Interviewer: Which surface of the target does this nanobody cover?

Designer: The target is a RidA family protein from Pseudomonadota, and the binder covers a helix face with neighboring strands and loops. All structures and binding effects here are predictions from modelled interfaces, not measurements.

Interviewer: The target sequence is: MSVSMPIERLGTGPRMSQVNVFGGETVYLAGQIAKAKAGASIREQTEEILANVDAHLASVGSSRERILQATILLADMKDFDEMNSVWDVWVPQGSTPARACYEAKLNRPALGVEVIIVAAR

The starting binder, numbered sequentially rather than by an antibody scheme, is: QVKLEESGGGLVQAGRSLRLSCAASEHFDKIYIMGWFRQAPGKERESVAVINIKGGRTSYADSVKGRFTISRDNAKKTLYLQMNSLKPEDTAVYYCAASELNRGFGISWGQGTQVTVSS

In silico complex, binder last:
Amino acid sequence: MSVSMPIERLGTGPRMSQVNVFGGETVYLAGQIAKAKAGASIREQTEEILANVDAHLASVGSSRERILQATILLADMKDFDEMNSVWDVWVPQGSTPARACYEAKLNRPALGVEVIIVAAR
Amino acid sequence: QVKLEESGGGLVQAGRSLRLSCAASEHFDKIYIMGWFRQAPGKERESVAVINIKGGRTSYADSVKGRFTISRDNAKKTLYLQMNSLKPEDTAVYYCAASELNRGFGISWGQGTQVTVSS
Repeated sequence: MSVSMPIERLGTGPRMSQVNVFGGETVYLAGQIAKAKAGASIREQTEEILANVDAHLASVGSSRERILQATILLADMKDFDEMNSVWDVWVPQGSTPARACYEAKLNRPALGVEVIIVAAR
Repeated sequence: QVKLEESGGGLVQAGRSLRLSCAASEHFDKIYIMGWFRQAPGKERESVAVINIKGGRTSYADSVKGRFTISRDNAKKTLYLQMNSLKPEDTAVYYCAASELNRGFGISWGQGTQVTVSS
């Protein structure tokens, strides 16, 4: 009766995979940060991050409407409203994820936002 | 980082077809996702079609399923979007996008190519 559920991995490197899909159903994204817009405004970083989320979810047959949980890390909570000005336009009404947002020291000074996503397929 | 150059856009009558191309230079072997996004005037950019490079899985927006086909030619380092049965609502700037393994969090965009579908 017990079956070991498969794990599909996308973008696998020596330290991490960019996407893991458990049991064909649950999608885990690597932490999303801005690269091209690192050091730019919180608005621009958030826009890049959310475009990356869209691309990674679509790559495995998911979408922003399928997000179960979103964790948003801010380097400084003063940026809460600016980040939300992008998020609130992007997030689908009626299908918003369980969301947490809190302050954390990110791994480089240029980063102001990191987003952690778990989604259904 | 990878550089992307779109081509193949233009003005086309409804019901006709277009094929978009996206040539990728540098770092092609590190790309693990490629896709097409589009942005109509006054609207946000939306995903149209995405292909993961490992396994070749494709995913499409509901509005284009059955009409659009994404494909790639690894030898030519080129991504394609075959757009059949075009409708006026397909009018948008179409962008090629890619995610690279070494830049795992970043997305690279092309400059975009205009597609205009007239009645």

Each round builds on the best design so far, the template. What does G106T in CDR3 do?

Designer: It is computed to be unfavorable. Gly106 only grazes target Lys35, Glu48 and Asn52, and with threonine the binder has no reliable placement. The contacts don't explain why.

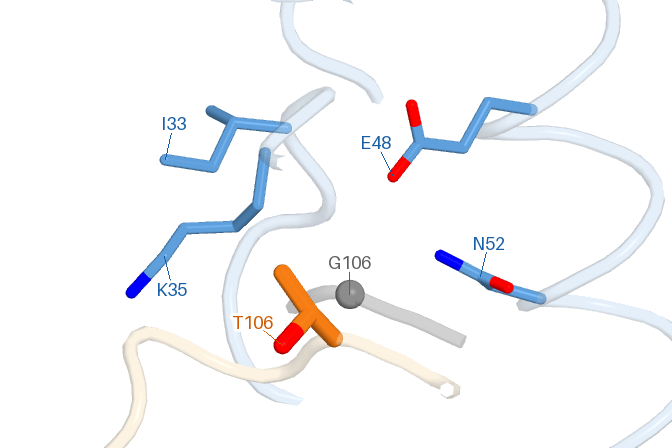
G106T near target Lys35, Glu48 and Asn52, with the old side chain gray, the new orange and target residues blue. The close-ups each come from a single predicted structure, whose polar contacts are dashed; the text goes by what most predictions agree on, which may be fewer bonds.

Interviewer: And I33V+F105W, in CDR1 and CDR3?

Designer: The pair comes out behind in the prediction. Binder Ile33 rests against target Leu10, His56 and Ser59, and Phe105 against target Ile33 and Lys35. The new arrangement is uncertain, and neither substitution can be blamed alone.

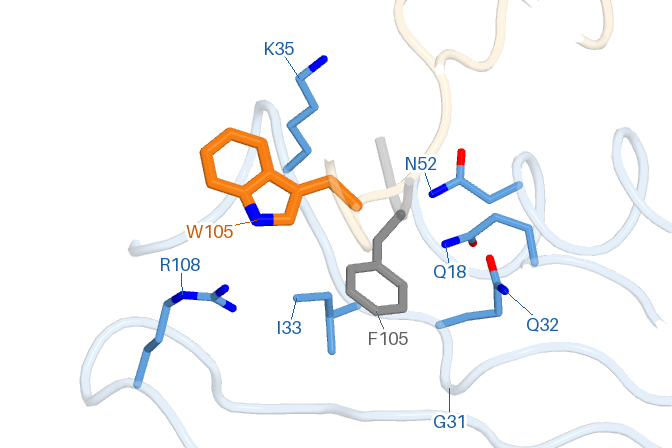
F105W near target Gln18, Ile33, Lys35 and Asn52.

Interviewer: What about S99M in CDR3?

Designer: It is expected to enhance affinity and enters the template. Serine scarcely reaches target His56, whereas methionine packs against target Asn52 and His56. Its longer, flexible side chain probably fills space along the helix.

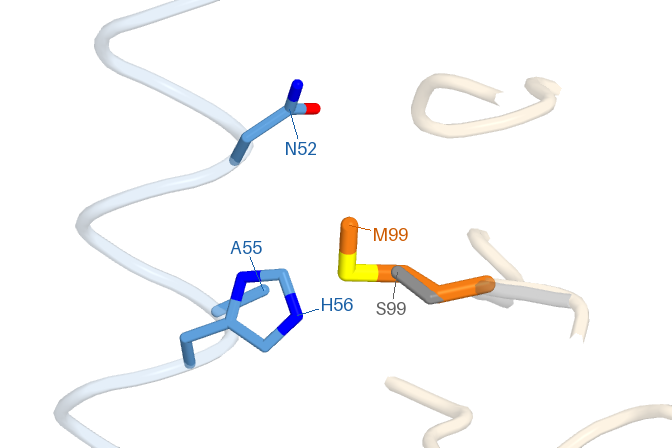
S99M beside target Asn52, Ala55 and His56.

Interviewer: N52K, in the binder's CDR2?

Designer: That is computed to be strongly unfavorable. The asparagine lies against target Leu10, and the lysine variant cannot be placed with confidence. A long, charged side chain may suit that nonpolar neighbor poorly.

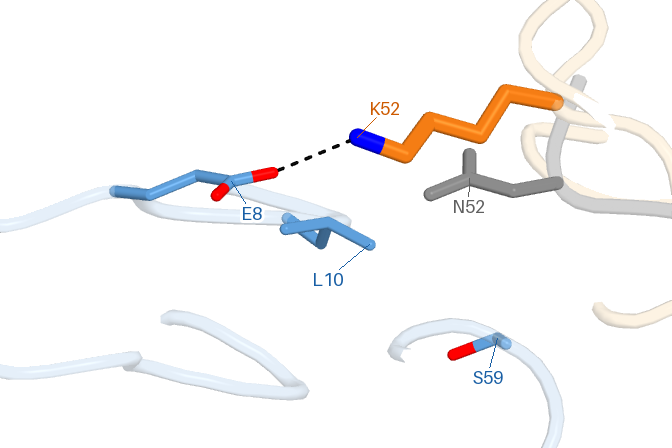
N52K near target Glu8, Leu10 and Ser59.

Interviewer: How does V50A fare in the same loop?

Designer: It is expected to reduce affinity. Valine covers target Ala58 and Ser59, while alanine reaches only Ser59, suggesting that the lost nonpolar bulk matters.

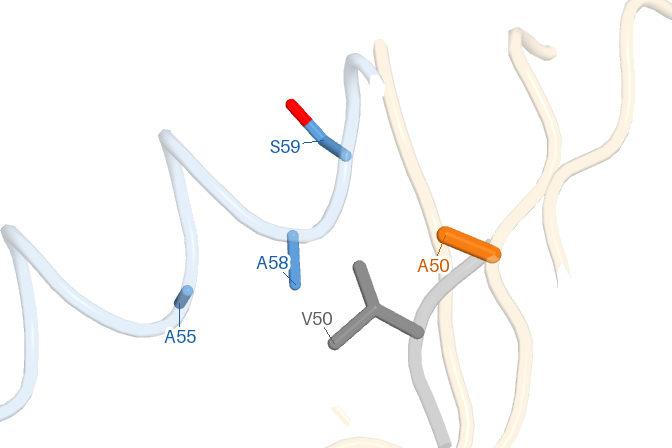
V50A beside target Ala55, Ala58 and Ser59.

Interviewer: And Y32N+L101Y, across CDR1 and CDR3?

Designer: Together they fall behind in the prediction. Tyr32 contacts target Gly11 and Gln18 and hydrogen-bonds to His56, while Leu101 also meets Gly11. The variant has no dependable pose, and the two effects cannot be separated.

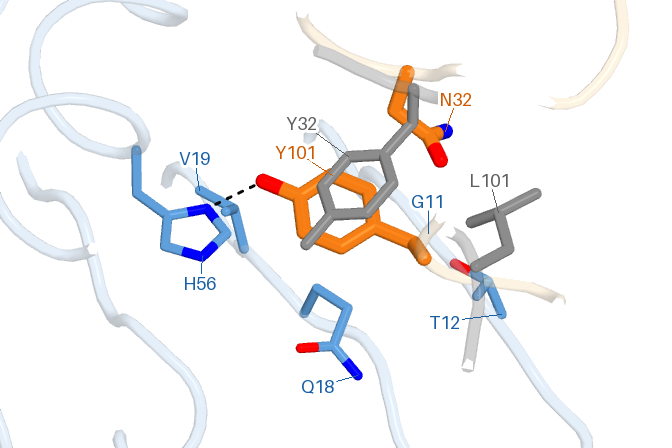
Y32N+L101Y near target Gly11, Gln18 and His56.

Interviewer: What does G104A do in CDR3?

Designer: It is computed to be neutral, so the template keeps glycine. The added methyl group makes fuller contact with target Lys35, without evident benefit.

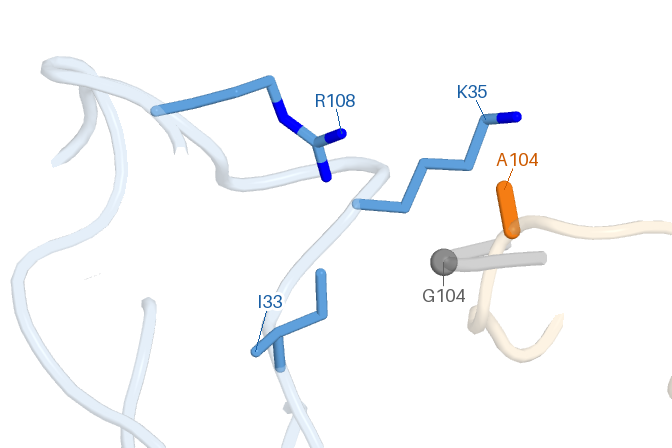
G104A near target Ile33, Lys35 and Arg108.

Interviewer: I33P in CDR1?

Designer: It comes out far behind in the prediction. Isoleucine sits on target Ala55, His56 and Ser59; with proline, the binder's position is unclear. Proline may both remove packing and distort the backbone.

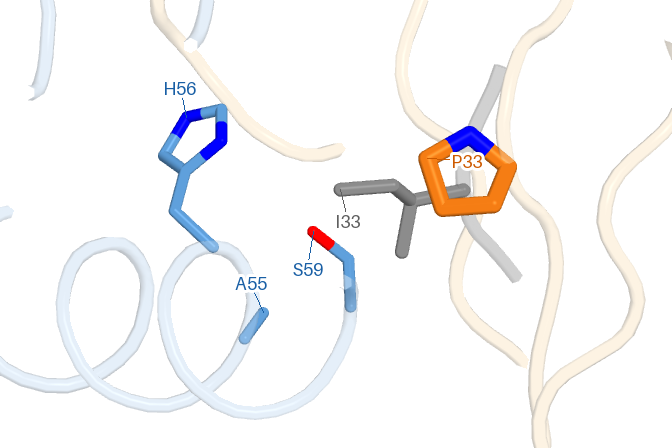
I33P beside target Ala55, His56 and Ser59.

Interviewer: What about F105Y+G106T in CDR3?

Designer: The pair is computed to be favorable, and both join the template. Phe105 only brushes target Lys35 by this round, whereas Tyr105 leans on target Gln18. Thr106 turns glycine's faint contacts into packing against target Lys35 and hydrogen bonds to Glu48 and Asn52. Since G106T alone is unfavorable in the starting design, its value may depend on Tyr105, Met99 or both.

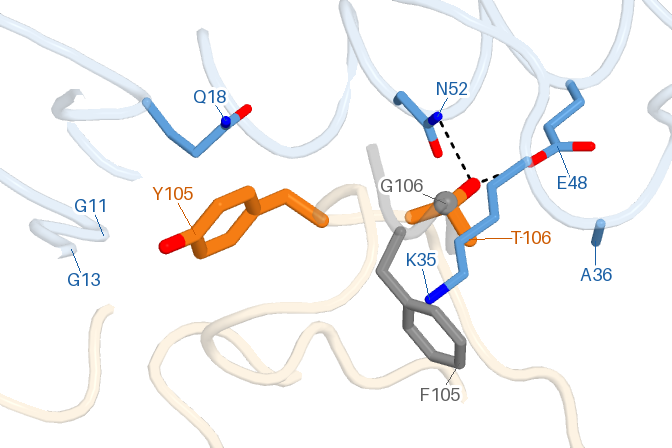
F105Y+G106T near target Gln18, Lys35, Glu48 and Asn52.

Interviewer: And N52A+T106V, in CDR2 and CDR3?

Designer: They are expected to reduce affinity sharply. Binder Asn52 hydrogen-bonds to the backbone of target Ser59, and Thr106 to target Glu48 and Asn52. Neither new side chain can form such bonds, and no convincing pose emerges. Either loss could be responsible.

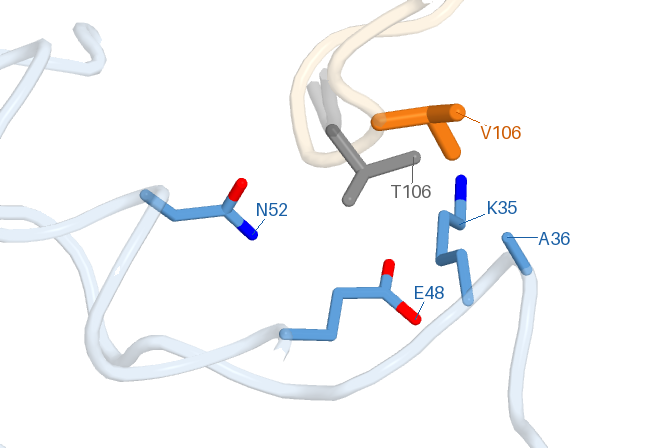
T106V near target Lys35, Glu48 and Asn52.

Interviewer: How about R103K+I107V in CDR3?

Designer: The prediction puts them far behind. Arg103 meets target Lys35 through packing and a backbone hydrogen bond, while lysine makes no lasting contact. Val107 keeps target Asn52 but loses isoleucine's contacts with Ala51 and Ala55. Both conservative substitutions shed contacts, so the blame is unresolved.

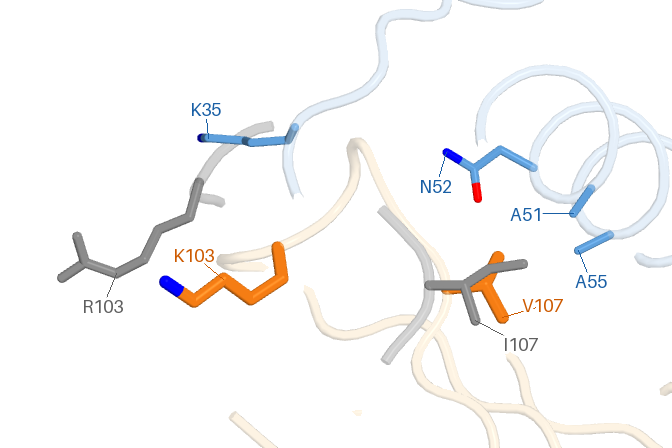
R103K+I107V near target Lys35, Ala51, Asn52 and Ala55.

Interviewer: I33L in CDR1?

Designer: It is computed to be highly unfavorable. Leucine retains target His56 and Ser59 but trades Leu10 for Ala55, and binder Thr106 loses its hydrogen bond to target Asn52. New polar contacts elsewhere don't compensate, so isoleucine's particular shape seems important.

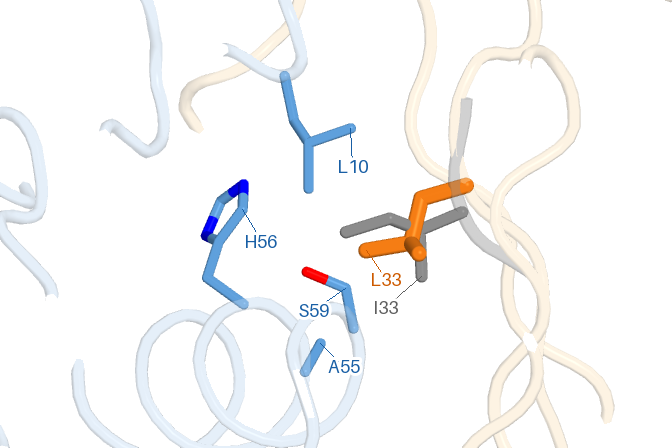
I33L beside target Leu10, Ala55, His56 and Ser59.

Interviewer: And I33Y?

Designer: A large drop in affinity is expected. Isoleucine's fit against target Leu10, His56 and Ser59 gives way to an uncertain pose, perhaps because the ring is too bulky.

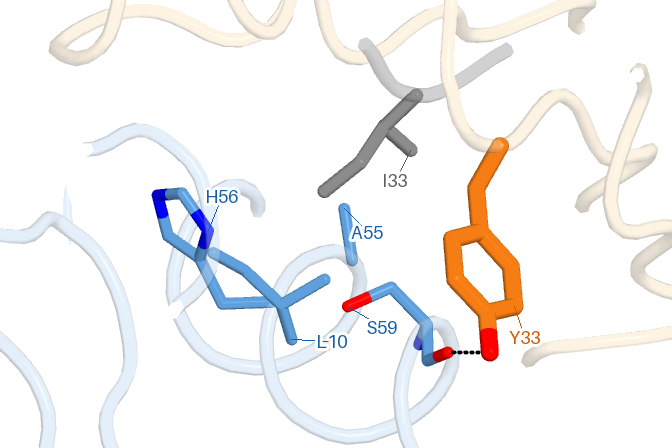
I33Y beside target Leu10, Ala55, His56 and Ser59.

Interviewer: What does R103D do in CDR3?

Designer: It comes out far behind in the prediction. Aspartate keeps the backbone hydrogen bond to target Lys35 but loses arginine's packing, and no salt bridge appears despite the opposite charges. Other contacts form, yet binder Asn52 and Thr106 lose hydrogen bonds to target Ser59 and Glu48, respectively, which may explain the cost.

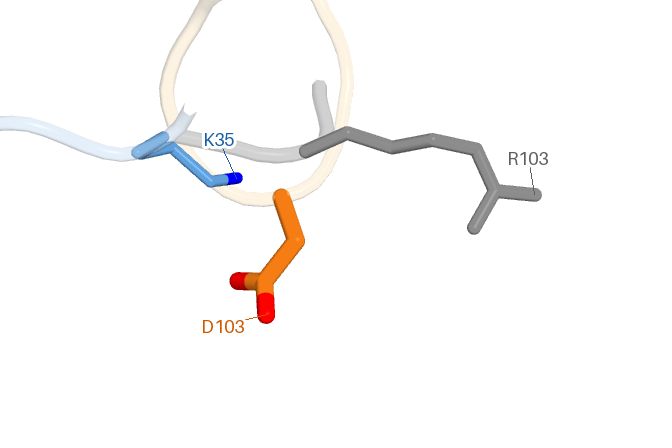
R103D beside target Lys35.

Interviewer: I107L, in the same loop?

Designer: It comes out ahead in the prediction and is carried forward. Like isoleucine, leucine covers target Ala51, Asn52 and Ala55, with a backbone hydrogen bond to Asn52. It may fit the helix more comfortably, but the contacts don't account for the gain.

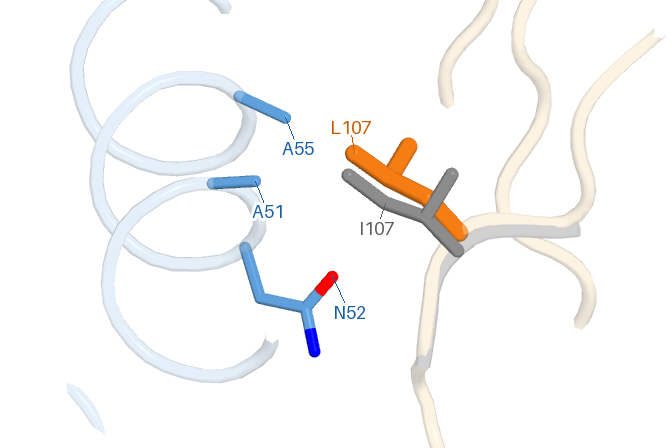
I107L beside target Ala51, Asn52 and Ala55.

Interviewer: What about R57I in CDR2?

Designer: Predicted affinity is essentially unchanged, and the template stands. Arg57 sits near the like charge of target Arg121. Isoleucine removes that possible repulsion but only skims target Ser59 and Arg121.

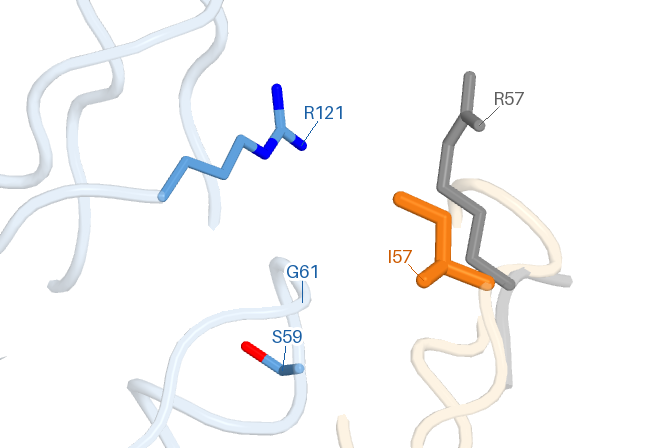
R57I near target Ser59, Gly61 and Arg121.

Interviewer: And R103W in CDR3?

Designer: It comes out level in the prediction and is not kept. In this template Arg103 hardly reaches target Lys35; tryptophan lies against it, to no clear advantage.

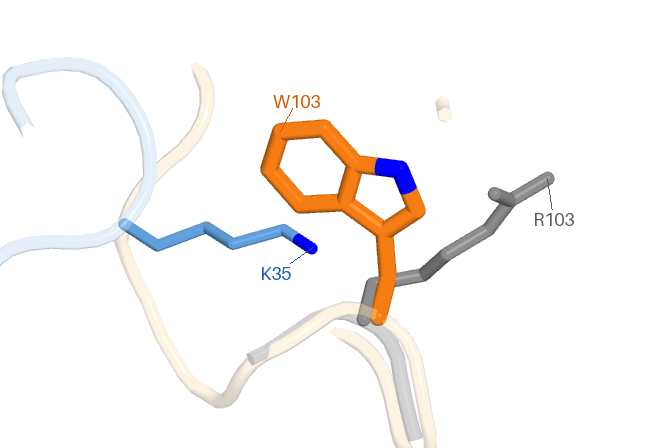
R103W beside target Lys35.

Interviewer: How does Y32L fare in CDR1?

Designer: It is expected to reduce affinity greatly. Tyrosine contacts target Leu10, Gly11 and His56 and hydrogen-bonds to that histidine, while leucine keeps only Gly11. Binder Ile33 and Asn52 also lose target Leu10, suggesting that tyrosine supports the surrounding patch.

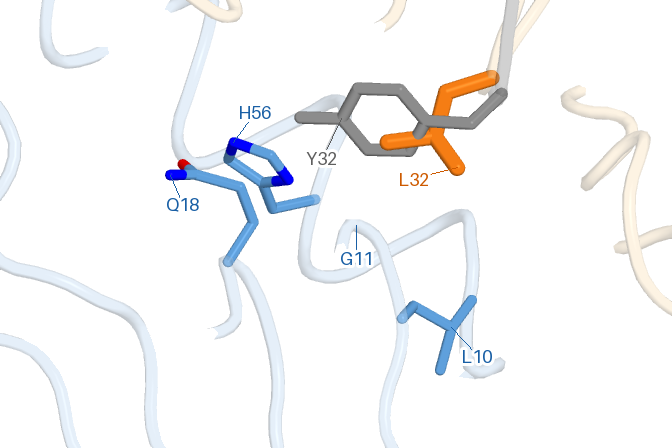
Y32L near target Leu10, Gly11, Gln18 and His56.

Interviewer: Which design is best overall?

Designer: S99M+F105Y+G106T+I107L, which comes out far ahead of the start in the prediction and has a confidently modelled interface. Its sequence is: QVKLEESGGGLVQAGRSLRLSCAASEHFDKIYIMGWFRQAPGKERESVAVINIKGGRTSYADSVKGRFTISRDNAKKTLYLQMNSLKPEDTAVYYCAAMELNRGYTLSWGQGTQVTVSS

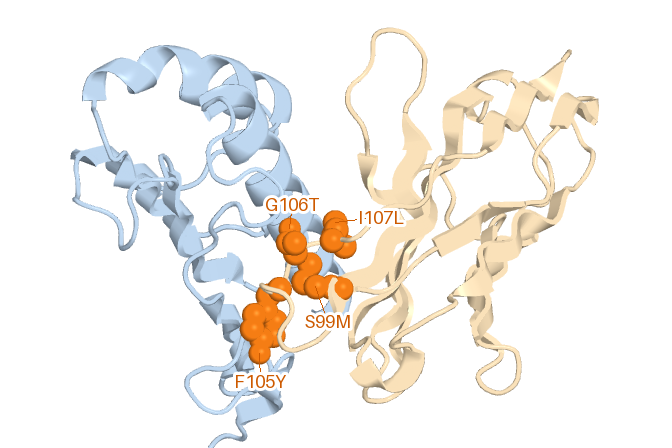
The final complex, with the target pale blue, the binder pale orange and the substituted side chains as orange spheres.

Interviewer: What does this target want from a binder?

Designer: The predictions favor nonpolar side chains with enough reach along the target helix: binder Val50, Met99 and Leu107. Around target Leu10 and His56, they favor Tyr32, with its ring and hydroxyl, and the branched shape of Ile33. They also favor compact hydrogen-bonding residues: binder Asn52 at the backbone of target Ser59, and Thr106, accompanied by Tyr105, at target Glu48 and Asn52.

On the binder, they argue against reshaping position 33, removing the tyrosine at 32, shrinking 50, or placing lysine at 52 or aspartate at 103. Simply adding contact with target Lys35 brings no predicted gain.